# Tuning an antibody Fv against a RusA family endodeoxyribonuclease

The target was a RusA family crossover junction endodeoxyribonuclease from Alphaproteobacteria, possibly a single domain of the full protein. Enzymes of this family cut four-way DNA junctions.

Target sequence: MWPELPIEFNVVGTPVSAQSKNTRAKAEWQEKVLAAAQSEVGYERWALMEERLSVSMYYFPQDPMPGDVDNIVKLTLDALAPNIYTEDHLIDRILVQRFNPEVSFSFADPSDTLVEAMTIGSPVLYVCIDEAPLRDLAQ

The binder was an antibody Fv, with these starting heavy-chain and light-chain sequences: VH: QVQLVQSGAEVKKPGASVKVSCKGSGYKFTVGFIHWVRQAPGQRLEWIGEIYPLERVTKYNQKFKGRVTLTVDISASTAYMELSSLRSEDTAVYYCARENVLIAFDIWGQGTLVTVSS VL: DVVMTQSPLSLPVTPGEPASISCRSSQSLVDSDGKTQLNWYLQKPGQSPQLLIYGGSNRASGVPDRFSGSGSGTDFTLKISRVEAEDVGVYYCMQSVADPNTFGQGTKVEIK

Predicted starting complex, target first:
Amino acid sequence: MWPELPIEFNVVGTPVSAQSKNTRAKAEWQEKVLAAAQSEVGYERWALMEERLSVSMYYFPQDPMPGDVDNIVKLTLDALAPNIYTEDHLIDRILVQRFNPEVSFSFADPSDTLVEAMTIGSPVLYVCIDEAPLRDLAQ
Amino acid sequence: QVQLVQSGAEVKKPGASVKVSCKGSGYKFTVGFIHWVRQAPGQRLEWIGEIYPLERVTKYNQKFKGRVTLTVDISASTAYMELSSLRSEDTAVYYCARENVLIAFDIWGQGTLVTVSS
Amino acid sequence: DVVMTQSPLSLPVTPGEPASISCRSSQSLVDSDGKTQLNWYLQKPGQSPQLLIYGGSNRASGVPDRFSGSGSGTDFTLKISRVEAEDVGVYYCMQSVADPNTFGQGTKVEIK
Repeated sequence: MWPELPIEFNVVGTPVSAQSKNTRAKAEWQEKVLAAAQSEVGYERWALMEERLSVSMYYFPQDPMPGDVDNIVKLTLDALAPNIYTEDHLIDRILVQRFNPEVSFSFADPSDTLVEAMTIGSPVLYVCIDEAPLRDLAQ
Repeated sequence: QVQLVQSGAEVKKPGASVKVSCKGSGYKFTVGFIHWVRQAPGQRLEWIGEIYPLERVTKYNQKFKGRVTLTVDISASTAYMELSSLRSEDTAVYYCARENVLIAFDIWGQGTLVTVSS
Repeated sequence: DVVMTQSPLSLPVTPGEPASISCRSSQSLVDSDGKTQLNWYLQKPGQSPQLLIYGGSNRASGVPDRFSGSGSGTDFTLKISRVEAEDVGVYYCMQSVADPNTFGQGTKVEIK
């Protein structure tokens, strides 16, 4: 049985760049990402195989995040294949946004999972996997 | 289902080499570490080394340094341990184990008996 | 190398009774993050090791709650509240705070 979209989950911790020299930190981050995703969809569900996907990531750091926001992306997405989606090439759209602690922000009509991310407290990464927005592009 | 499946038993003469394979399935092979552990007859478990498959970064127990080589074939989801210059005291069951970094060695292969005799 | 010492090395038990296994390390197993790097494994007859307890006290997935781990620093204990026939085998503690990872001698639990 395929999981229904959107798939939403929160990963507690600080994302690690693929370029980091700290091998154990990279491995730890990927284990956290995979565990959070599998807890949401279950271990016996089939991976998304043919869907065109959009992945949104909102990162809430504890301290102002050093480095580039795209450092969040590579290890996080890699950890989700093949268990959540079979291949990275299914992803047509990636949104990543960092919300450093000094920045004021609000979400219009946030999902329960996104509210939970802000309640858990930093550092936390919110992840949403949904269908790619082909219809929206036509507008 | 997460599992590690190892290659079959080997009989070797002193001075030869052995290469044991460990195929992972049911999980992302590049997430986490693969460890190698051996157990000689009647002896405790002994850690040999580890490999991080994504980057092929290795660490070895100094007892085996120079004789052991850990490698991976990511496309085949398979780890390998090669032990050279075999001695009779290398007779043991060799295990691979996956480390989930948040837990410990949570999945073990079935073991591979390597017998070194003249 | 960190030396891991288990006692007893042999533990015959009557089914339904408790069992307790001690593991002592030659140095603290608390890492720089304050996490305890002590794990317990069971090797049943003819099988590979299986994880029981990690981080000193956390039960691995699928491990019955009759198993518990406790201790701190250098002294650790594995307890089985009521031993069952399926619990026979050799129990090992392992440290992962220092290289190389090292195991205790093992404690053979068997039914009287």

The site was mostly helical. One stretch of the target, from Thr23 to Leu34, presented basic Arg24 and Lys26 and acidic Glu28 and Glu31 around the small Ala27. Another supplied Leu75, Asp78 and Ala79, then ran into a loop from Ala81 to Asn83.

Residues are numbered sequentially along each chain, without an antibody numbering scheme. All structures and binding effects were model predictions, and experiments might show something different. Each candidate was built from, and compared with, the current lead, meaning the best design up to that point.

## Candidate 1: heavy-chain E99R

Under E99R, interaction with the target was predicted to be strongly disfavored. Heavy-chain Glu99, in CDR-H3, had formed a salt bridge with target Arg24. Arginine reversed its charge, plausibly turning attraction into repulsion, although the model could not place this candidate reliably. The starting design remained the lead.

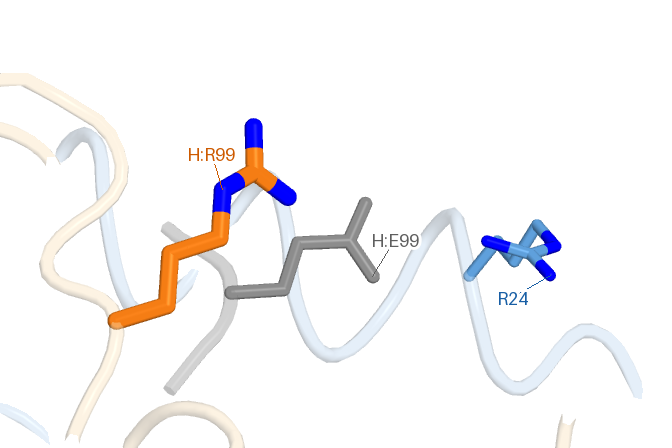
Heavy-chain E99R is shown with the old side chain in gray, the new one in orange and target Arg24 in blue. Only one of the repeated predictions is pictured each time, with dashes for its possible hydrogen bonds; the text goes by what most predictions agree on, which may be fewer bonds.

## Candidate 2: heavy-chain E99Y

E99Y appeared to hurt modelled binding badly. Tyrosine removed the acid that had paired with target Arg24, and again no dependable complex emerged. Since a neutral replacement also failed, repulsion alone was an unlikely explanation: the lost salt bridge, the added bulk or both probably mattered. Glu99 stayed.

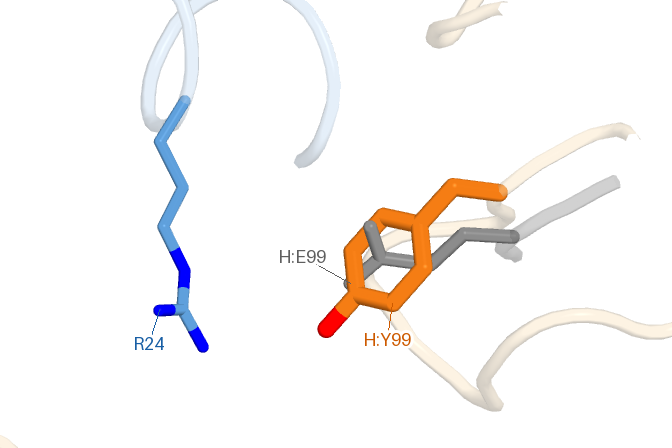
Heavy-chain E99Y is shown with target Arg24.

## Candidate 3: heavy-chain E55H

Per the model, binding after E55H moved sharply downward from the current lead. Heavy-chain Glu55, in CDR-H2, had made a salt bridge with target Lys26. Histidine, mostly uncharged at neutral pH, was presumably a poor partner for that lysine, though its own contacts could not be established. The mutation was dropped.

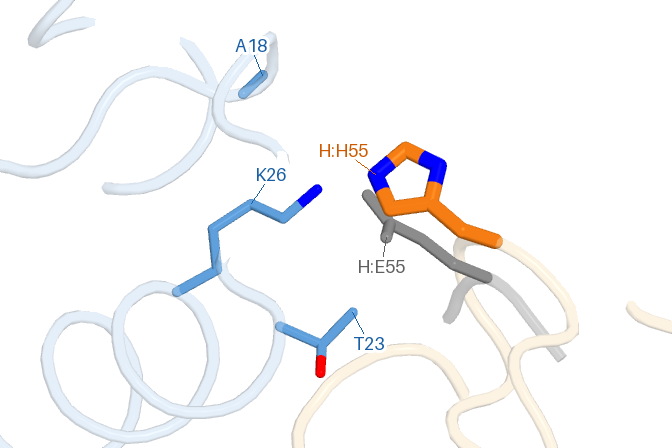
Heavy-chain E55H is shown with target Ala18, Thr23 and Lys26.

## Candidate 4: heavy-chain F33Q

F33Q rendered the Fv a far weaker predicted binder. The ring of heavy-chain Phe33, in CDR-H1, had rested against target Thr23, Arg24 and Ala27. Flexible, polar glutamine probably could not replace that broad nonpolar face, and the candidate's placement was uncertain. Phe33 was retained.

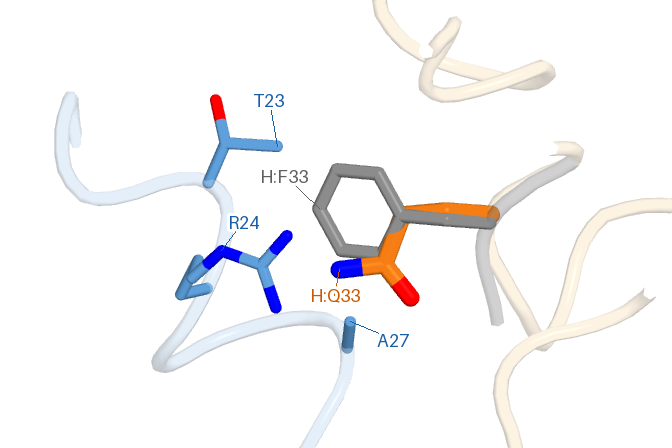
Heavy-chain F33Q is overlaid on the earlier design's pose, with target Thr23, Arg24 and Ala27.

## Candidate 5: heavy-chain V31E

V31E seemed to leave predicted affinity about intact. Heavy-chain Val31, in CDR-H1, had lain against target Gln30, Glu31 and Ala79, whereas the new glutamate sat near the like charge of target Glu31. Packing was also lost between heavy-chain Lys28 and target Asp78, and between heavy-chain Phe33 and target Ala27. These changes did not explain the neutral result, and the lead was unchanged.

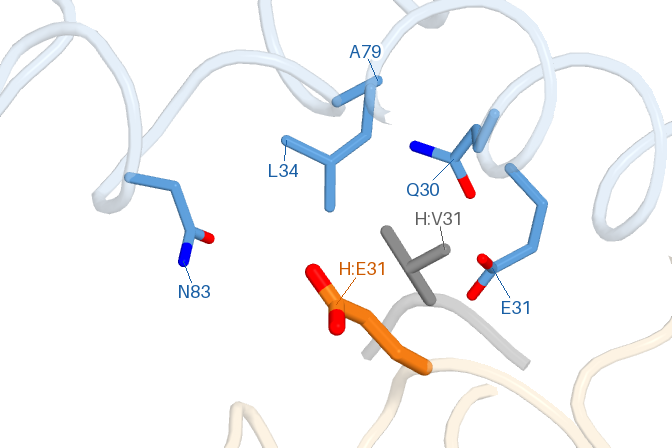
Heavy-chain V31E is shown with target Gln30, Glu31, Leu34, Ala79 and Asn83.

## Candidate 6: heavy-chain A104G and light-chain V97L

The computed effect of A104G with V97L was essentially null. Neither heavy-chain position 104 in CDR-H3 nor light-chain position 97 in CDR-L3 touched the target consistently, before or after mutation, which probably accounted for the tolerance. Heavy-chain Lys28 again lost its packing against target Asp78. Neither mutation was carried forward.

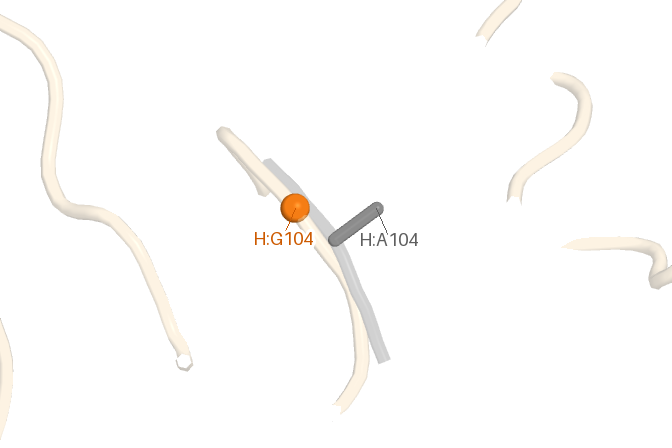
Heavy-chain A104G is shown with no target residue close enough to draw.

## Candidate 7: heavy-chain E55D

With E55D, interaction with the target was predicted to be favored. Aspartate, one methylene shorter than glutamate, kept the salt bridge to target Lys26 and added a hydrogen bond to target Thr23. Heavy-chain Tyr52 also gained a hydrogen bond to the backbone of target Ala27. The shorter acid apparently fitted better while preserving the charge, and this candidate became the current lead.

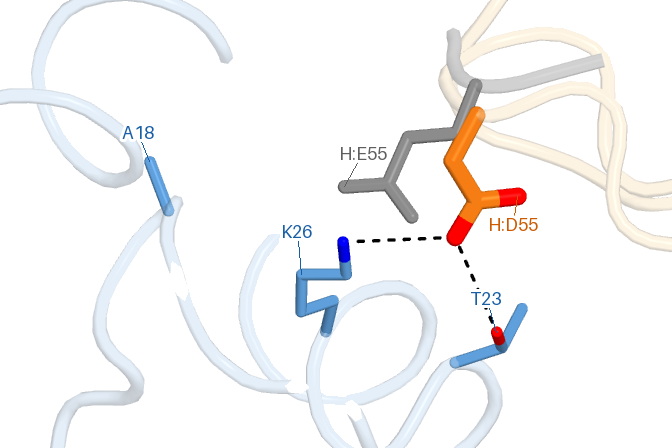
Heavy-chain E55D is shown with target Ala18, Thr23 and Lys26.

## Candidate 8: heavy-chain L54R

L54R appeared to help modelled binding. Heavy-chain Leu54, in CDR-H2, had only grazed target Gln30 and Leu75. The longer arginine packed against Leu75 and formed a salt bridge with target Asp78, although it also approached the positive charges of target Lys26 and Lys74.

Nearby, heavy-chain Tyr52 settled against target Lys26, and heavy-chain Val57 against target Thr23. The hydrogen bonds gained with E55D disappeared, as did a salt bridge from heavy-chain Lys28 to target Asp78. The new pairing and packing presumably outweighed these costs. The current lead now carried E55D and L54R.

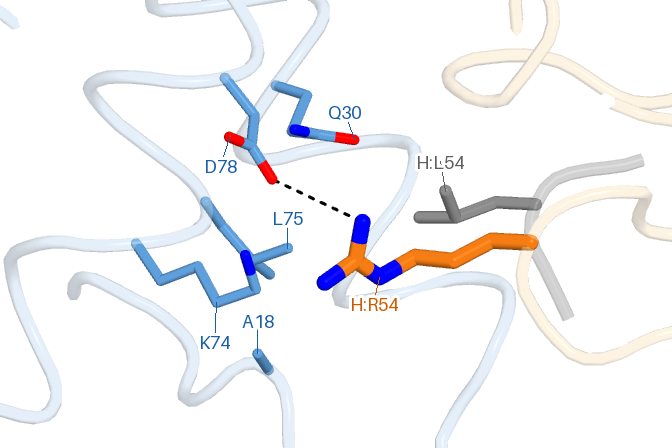
Heavy-chain L54R is shown with target Ala18, Gln30, Lys74, Leu75 and Asp78.

## Candidate 9: heavy-chain D55E

After the reversion D55E, computed binding moved downward. Either acid formed the salt bridge with target Lys26, but with glutamate, heavy-chain Tyr52 lost its packing against that lysine. Heavy-chain Arg54 was no longer close to the same lysine, a relief that evidently did not compensate.

Aspartate was thus preferred even in a lead lacking its hydrogen bond to target Thr23, suggesting that side-chain length mattered to the local fit. Asp55 stayed.

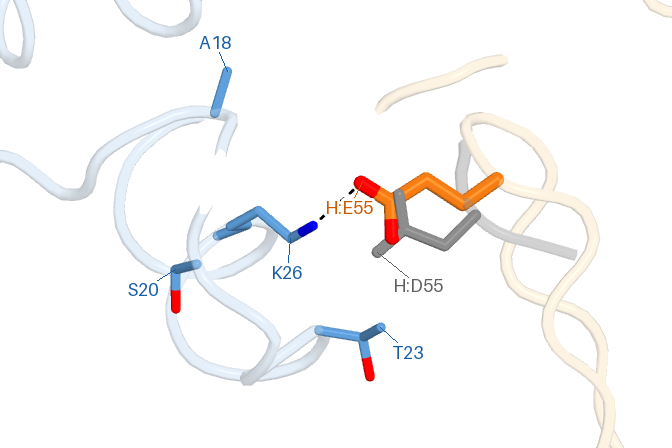
Heavy-chain D55E is shown with target Ala18, Ser20, Thr23 and Lys26.

## Candidate 10: heavy-chain V31K and V57W

Together, V31K and V57W made the Fv a much less potent binder in the model. Heavy-chain Val31 had contacted target Gln30 and Glu31, while Val57, in CDR-H2, had contacted target Thr23. The larger replacements may have crowded the interface, but no trustworthy structure resulted and neither could be blamed individually. Both were discarded.

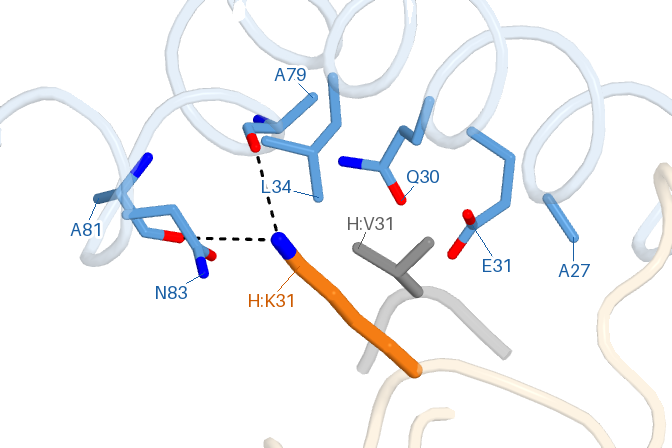
Heavy-chain V31K is shown with target residues including Gln30, Glu31 and Ala79.

## Candidate 11: heavy-chain V101L

V101L seemed to diminish predicted affinity greatly. Heavy-chain Val101, in CDR-H3, had sat against target Ala27 and Glu28. Leucine preserved the hydrophobic character but reached farther and branched differently, perhaps exceeding the room beside the helix. The model offered no reliable arrangement to confirm this, and Val101 was kept.

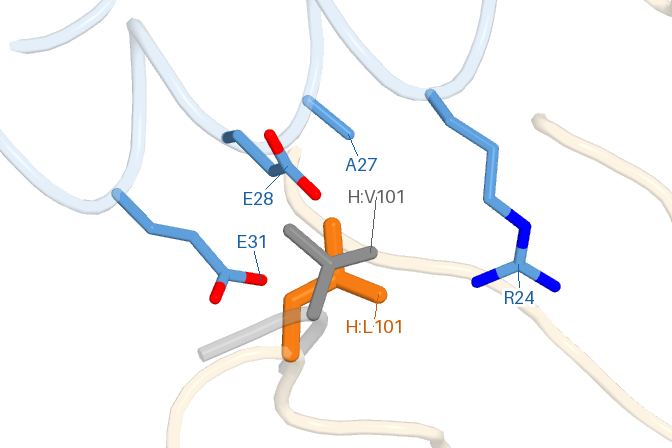
Heavy-chain V101L is shown with target Arg24, Ala27, Glu28 and Glu31.

## Candidate 12: heavy-chain H35Y

The predicted effect of H35Y on binding was highly unfavorable. Heavy-chain His35, in CDR-H1, had only brushed target Arg24, too slight a contact to explain the loss. The tyrosine candidate could not be positioned with confidence; its larger ring might have disturbed the binder around that arginine. His35 remained.

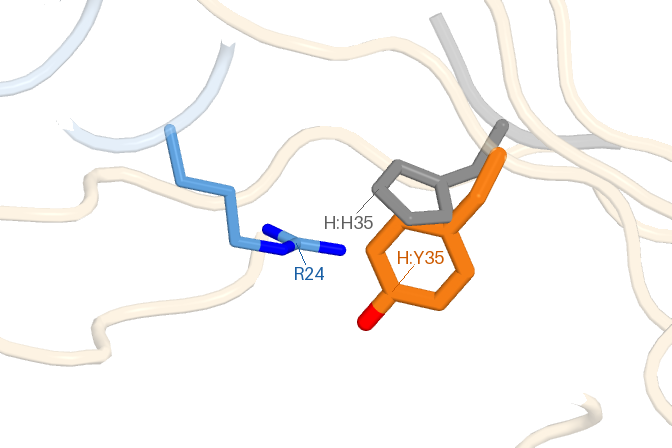
Heavy-chain H35Y is shown with target Arg24.

## Candidate 13: light-chain K35R

Under K35R, interaction with the target was predicted to be largely unaffected. Light-chain Lys35, in CDR-L1, had formed a salt bridge with target Glu28, and arginine did the same. Either positive side chain apparently served, so the current lead kept its lysine.

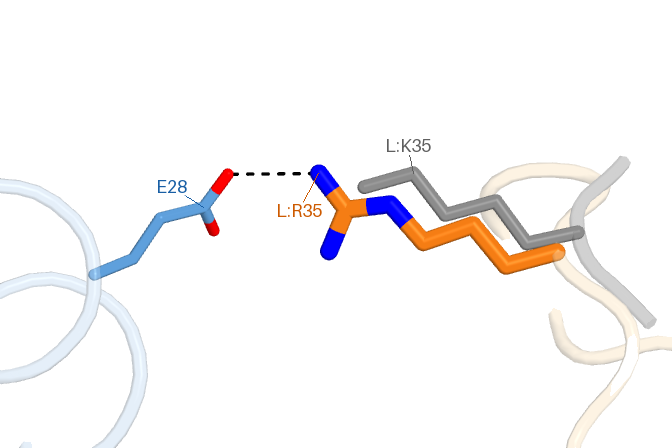
Light-chain K35R is shown with target Glu28.

## Candidate 14: heavy-chain R54V and E99W

R54V with E99W appeared to hurt computed binding severely. Heavy-chain Arg54 had engaged target Leu75 and Asp78, and heavy-chain Glu99 had paired with target Arg24. Neither replacement could form a salt bridge, and the binding geometry was unresolved. The earlier losses at position 99 made E99W a likely contributor, but the share of R54V was unknown. Neither was adopted.

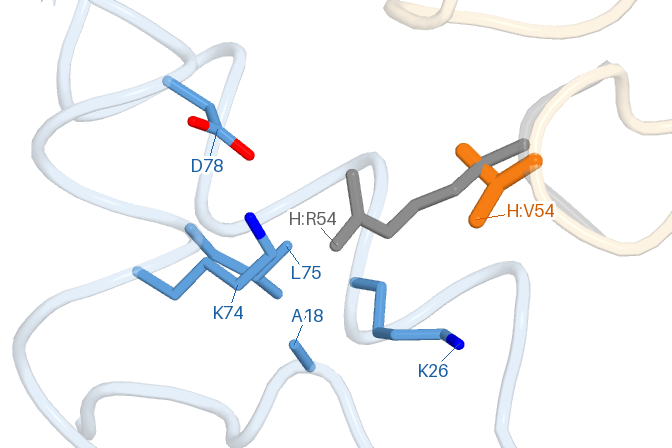
Heavy-chain R54V is overlaid on the earlier design's pose, with target Ala18, Lys26, Lys74, Leu75 and Asp78.

## Candidate 15: heavy-chain F33Y and light-chain K35R

Per the model, binding after F33Y and K35R fell far below that of the current lead. No convincing complex was obtained. Because light-chain K35R alone had been neutral in the same lead, suspicion fell on heavy-chain F33Y. Its added hydroxyl may have lacked room or a polar partner where phenylalanine had met target Thr23, Arg24 and Ala27. The pair was dropped.

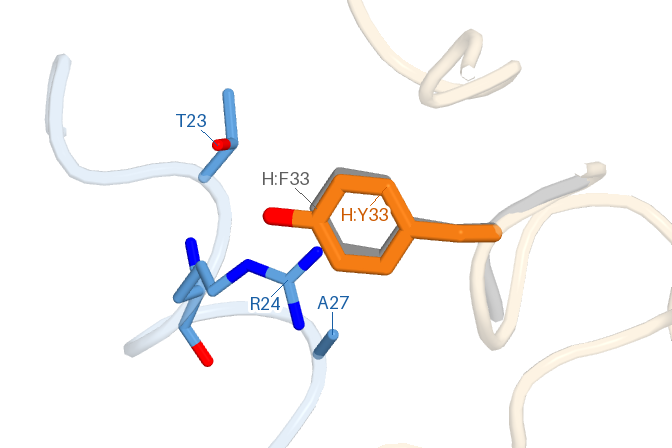
Heavy-chain F33Y is overlaid on the earlier design's pose, with target Thr23, Arg24 and Ala27.

## Candidate 16: heavy-chain K28N and V31I

K28N and V31I rendered the Fv a stronger predicted binder. In CDR-H1, heavy-chain Lys28 had leaned on target Asp78, whereas asparagine hydrogen-bonded to the backbone of target Asp78 and Ala81. Heavy-chain Ile31 kept valine's contacts with target Gln30 and Glu31 and also reached Ala79. A short amide suited to backbone bonding and a slightly larger hydrophobe could each have helped, but they were not tested separately. Both were carried forward.

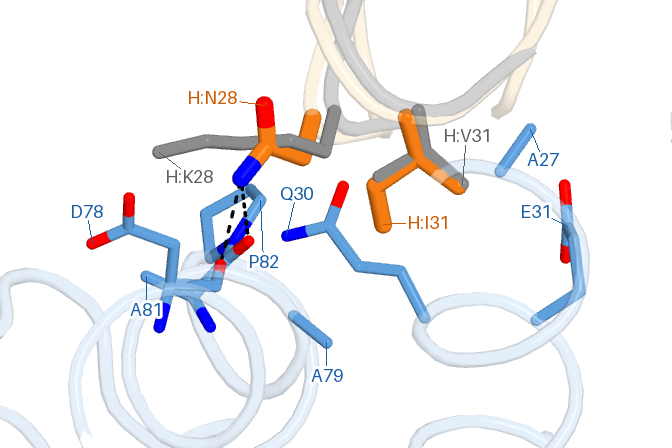
Heavy-chain K28N and V31I are shown with target residues including Gln30, Glu31, Asp78, Ala79 and Ala81.

## The final design

The best design was candidate 16, carrying heavy-chain K28N, V31I, L54R and E55D. It was predicted to bind far better than the start, with a confidently modelled interface.

Final sequences: VH: QVQLVQSGAEVKKPGASVKVSCKGSGYNFTIGFIHWVRQAPGQRLEWIGEIYPRDRVTKYNQKFKGRVTLTVDISASTAYMELSSLRSEDTAVYYCARENVLIAFDIWGQGTLVTVSS VL: DVVMTQSPLSLPVTPGEPASISCRSSQSLVDSDGKTQLNWYLQKPGQSPQLLIYGGSNRASGVPDRFSGSGSGTDFTLKISRVEAEDVGVYYCMQSVADPNTFGQGTKVEIK

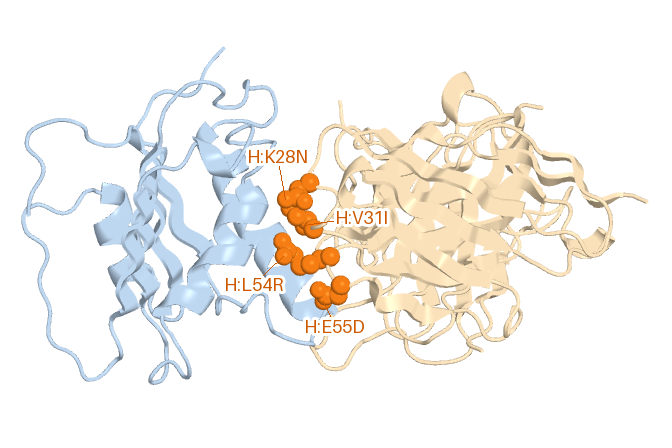
The whole final complex is shown with the target in pale blue, the binder in pale orange and the side chains that differ from the start as orange spheres.

## What the predictions favored

The heavy chain carried the modelled interface, with charges matched to the target's. The predictions favored acids at heavy-chain positions 99 and 55, facing target Arg24 and Lys26, with the shorter aspartate preferred at 55. Heavy-chain Glu50, never varied, also paired with Arg24. At heavy-chain position 54, they favored arginine reaching target Leu75 and Asp78.

Against the helix around target Ala27, they favored heavy-chain Phe33 and Val101, accompanied by the untested Tyr52, Asn100 and Leu102. Toward target Asp78, Ala79 and Ala81, they favored heavy-chain Asn28 and Ile31 as a pair, combining backbone hydrogen bonds with nonpolar packing.

The predictions argued against removing the negative charge at heavy-chain positions 55 or 99, putting a more polar side chain at 33, or combining Lys31 with Trp57. They also warned against extra bulk near target Arg24 and Ala27, where even heavy-chain V101L and H35Y carried large predicted costs.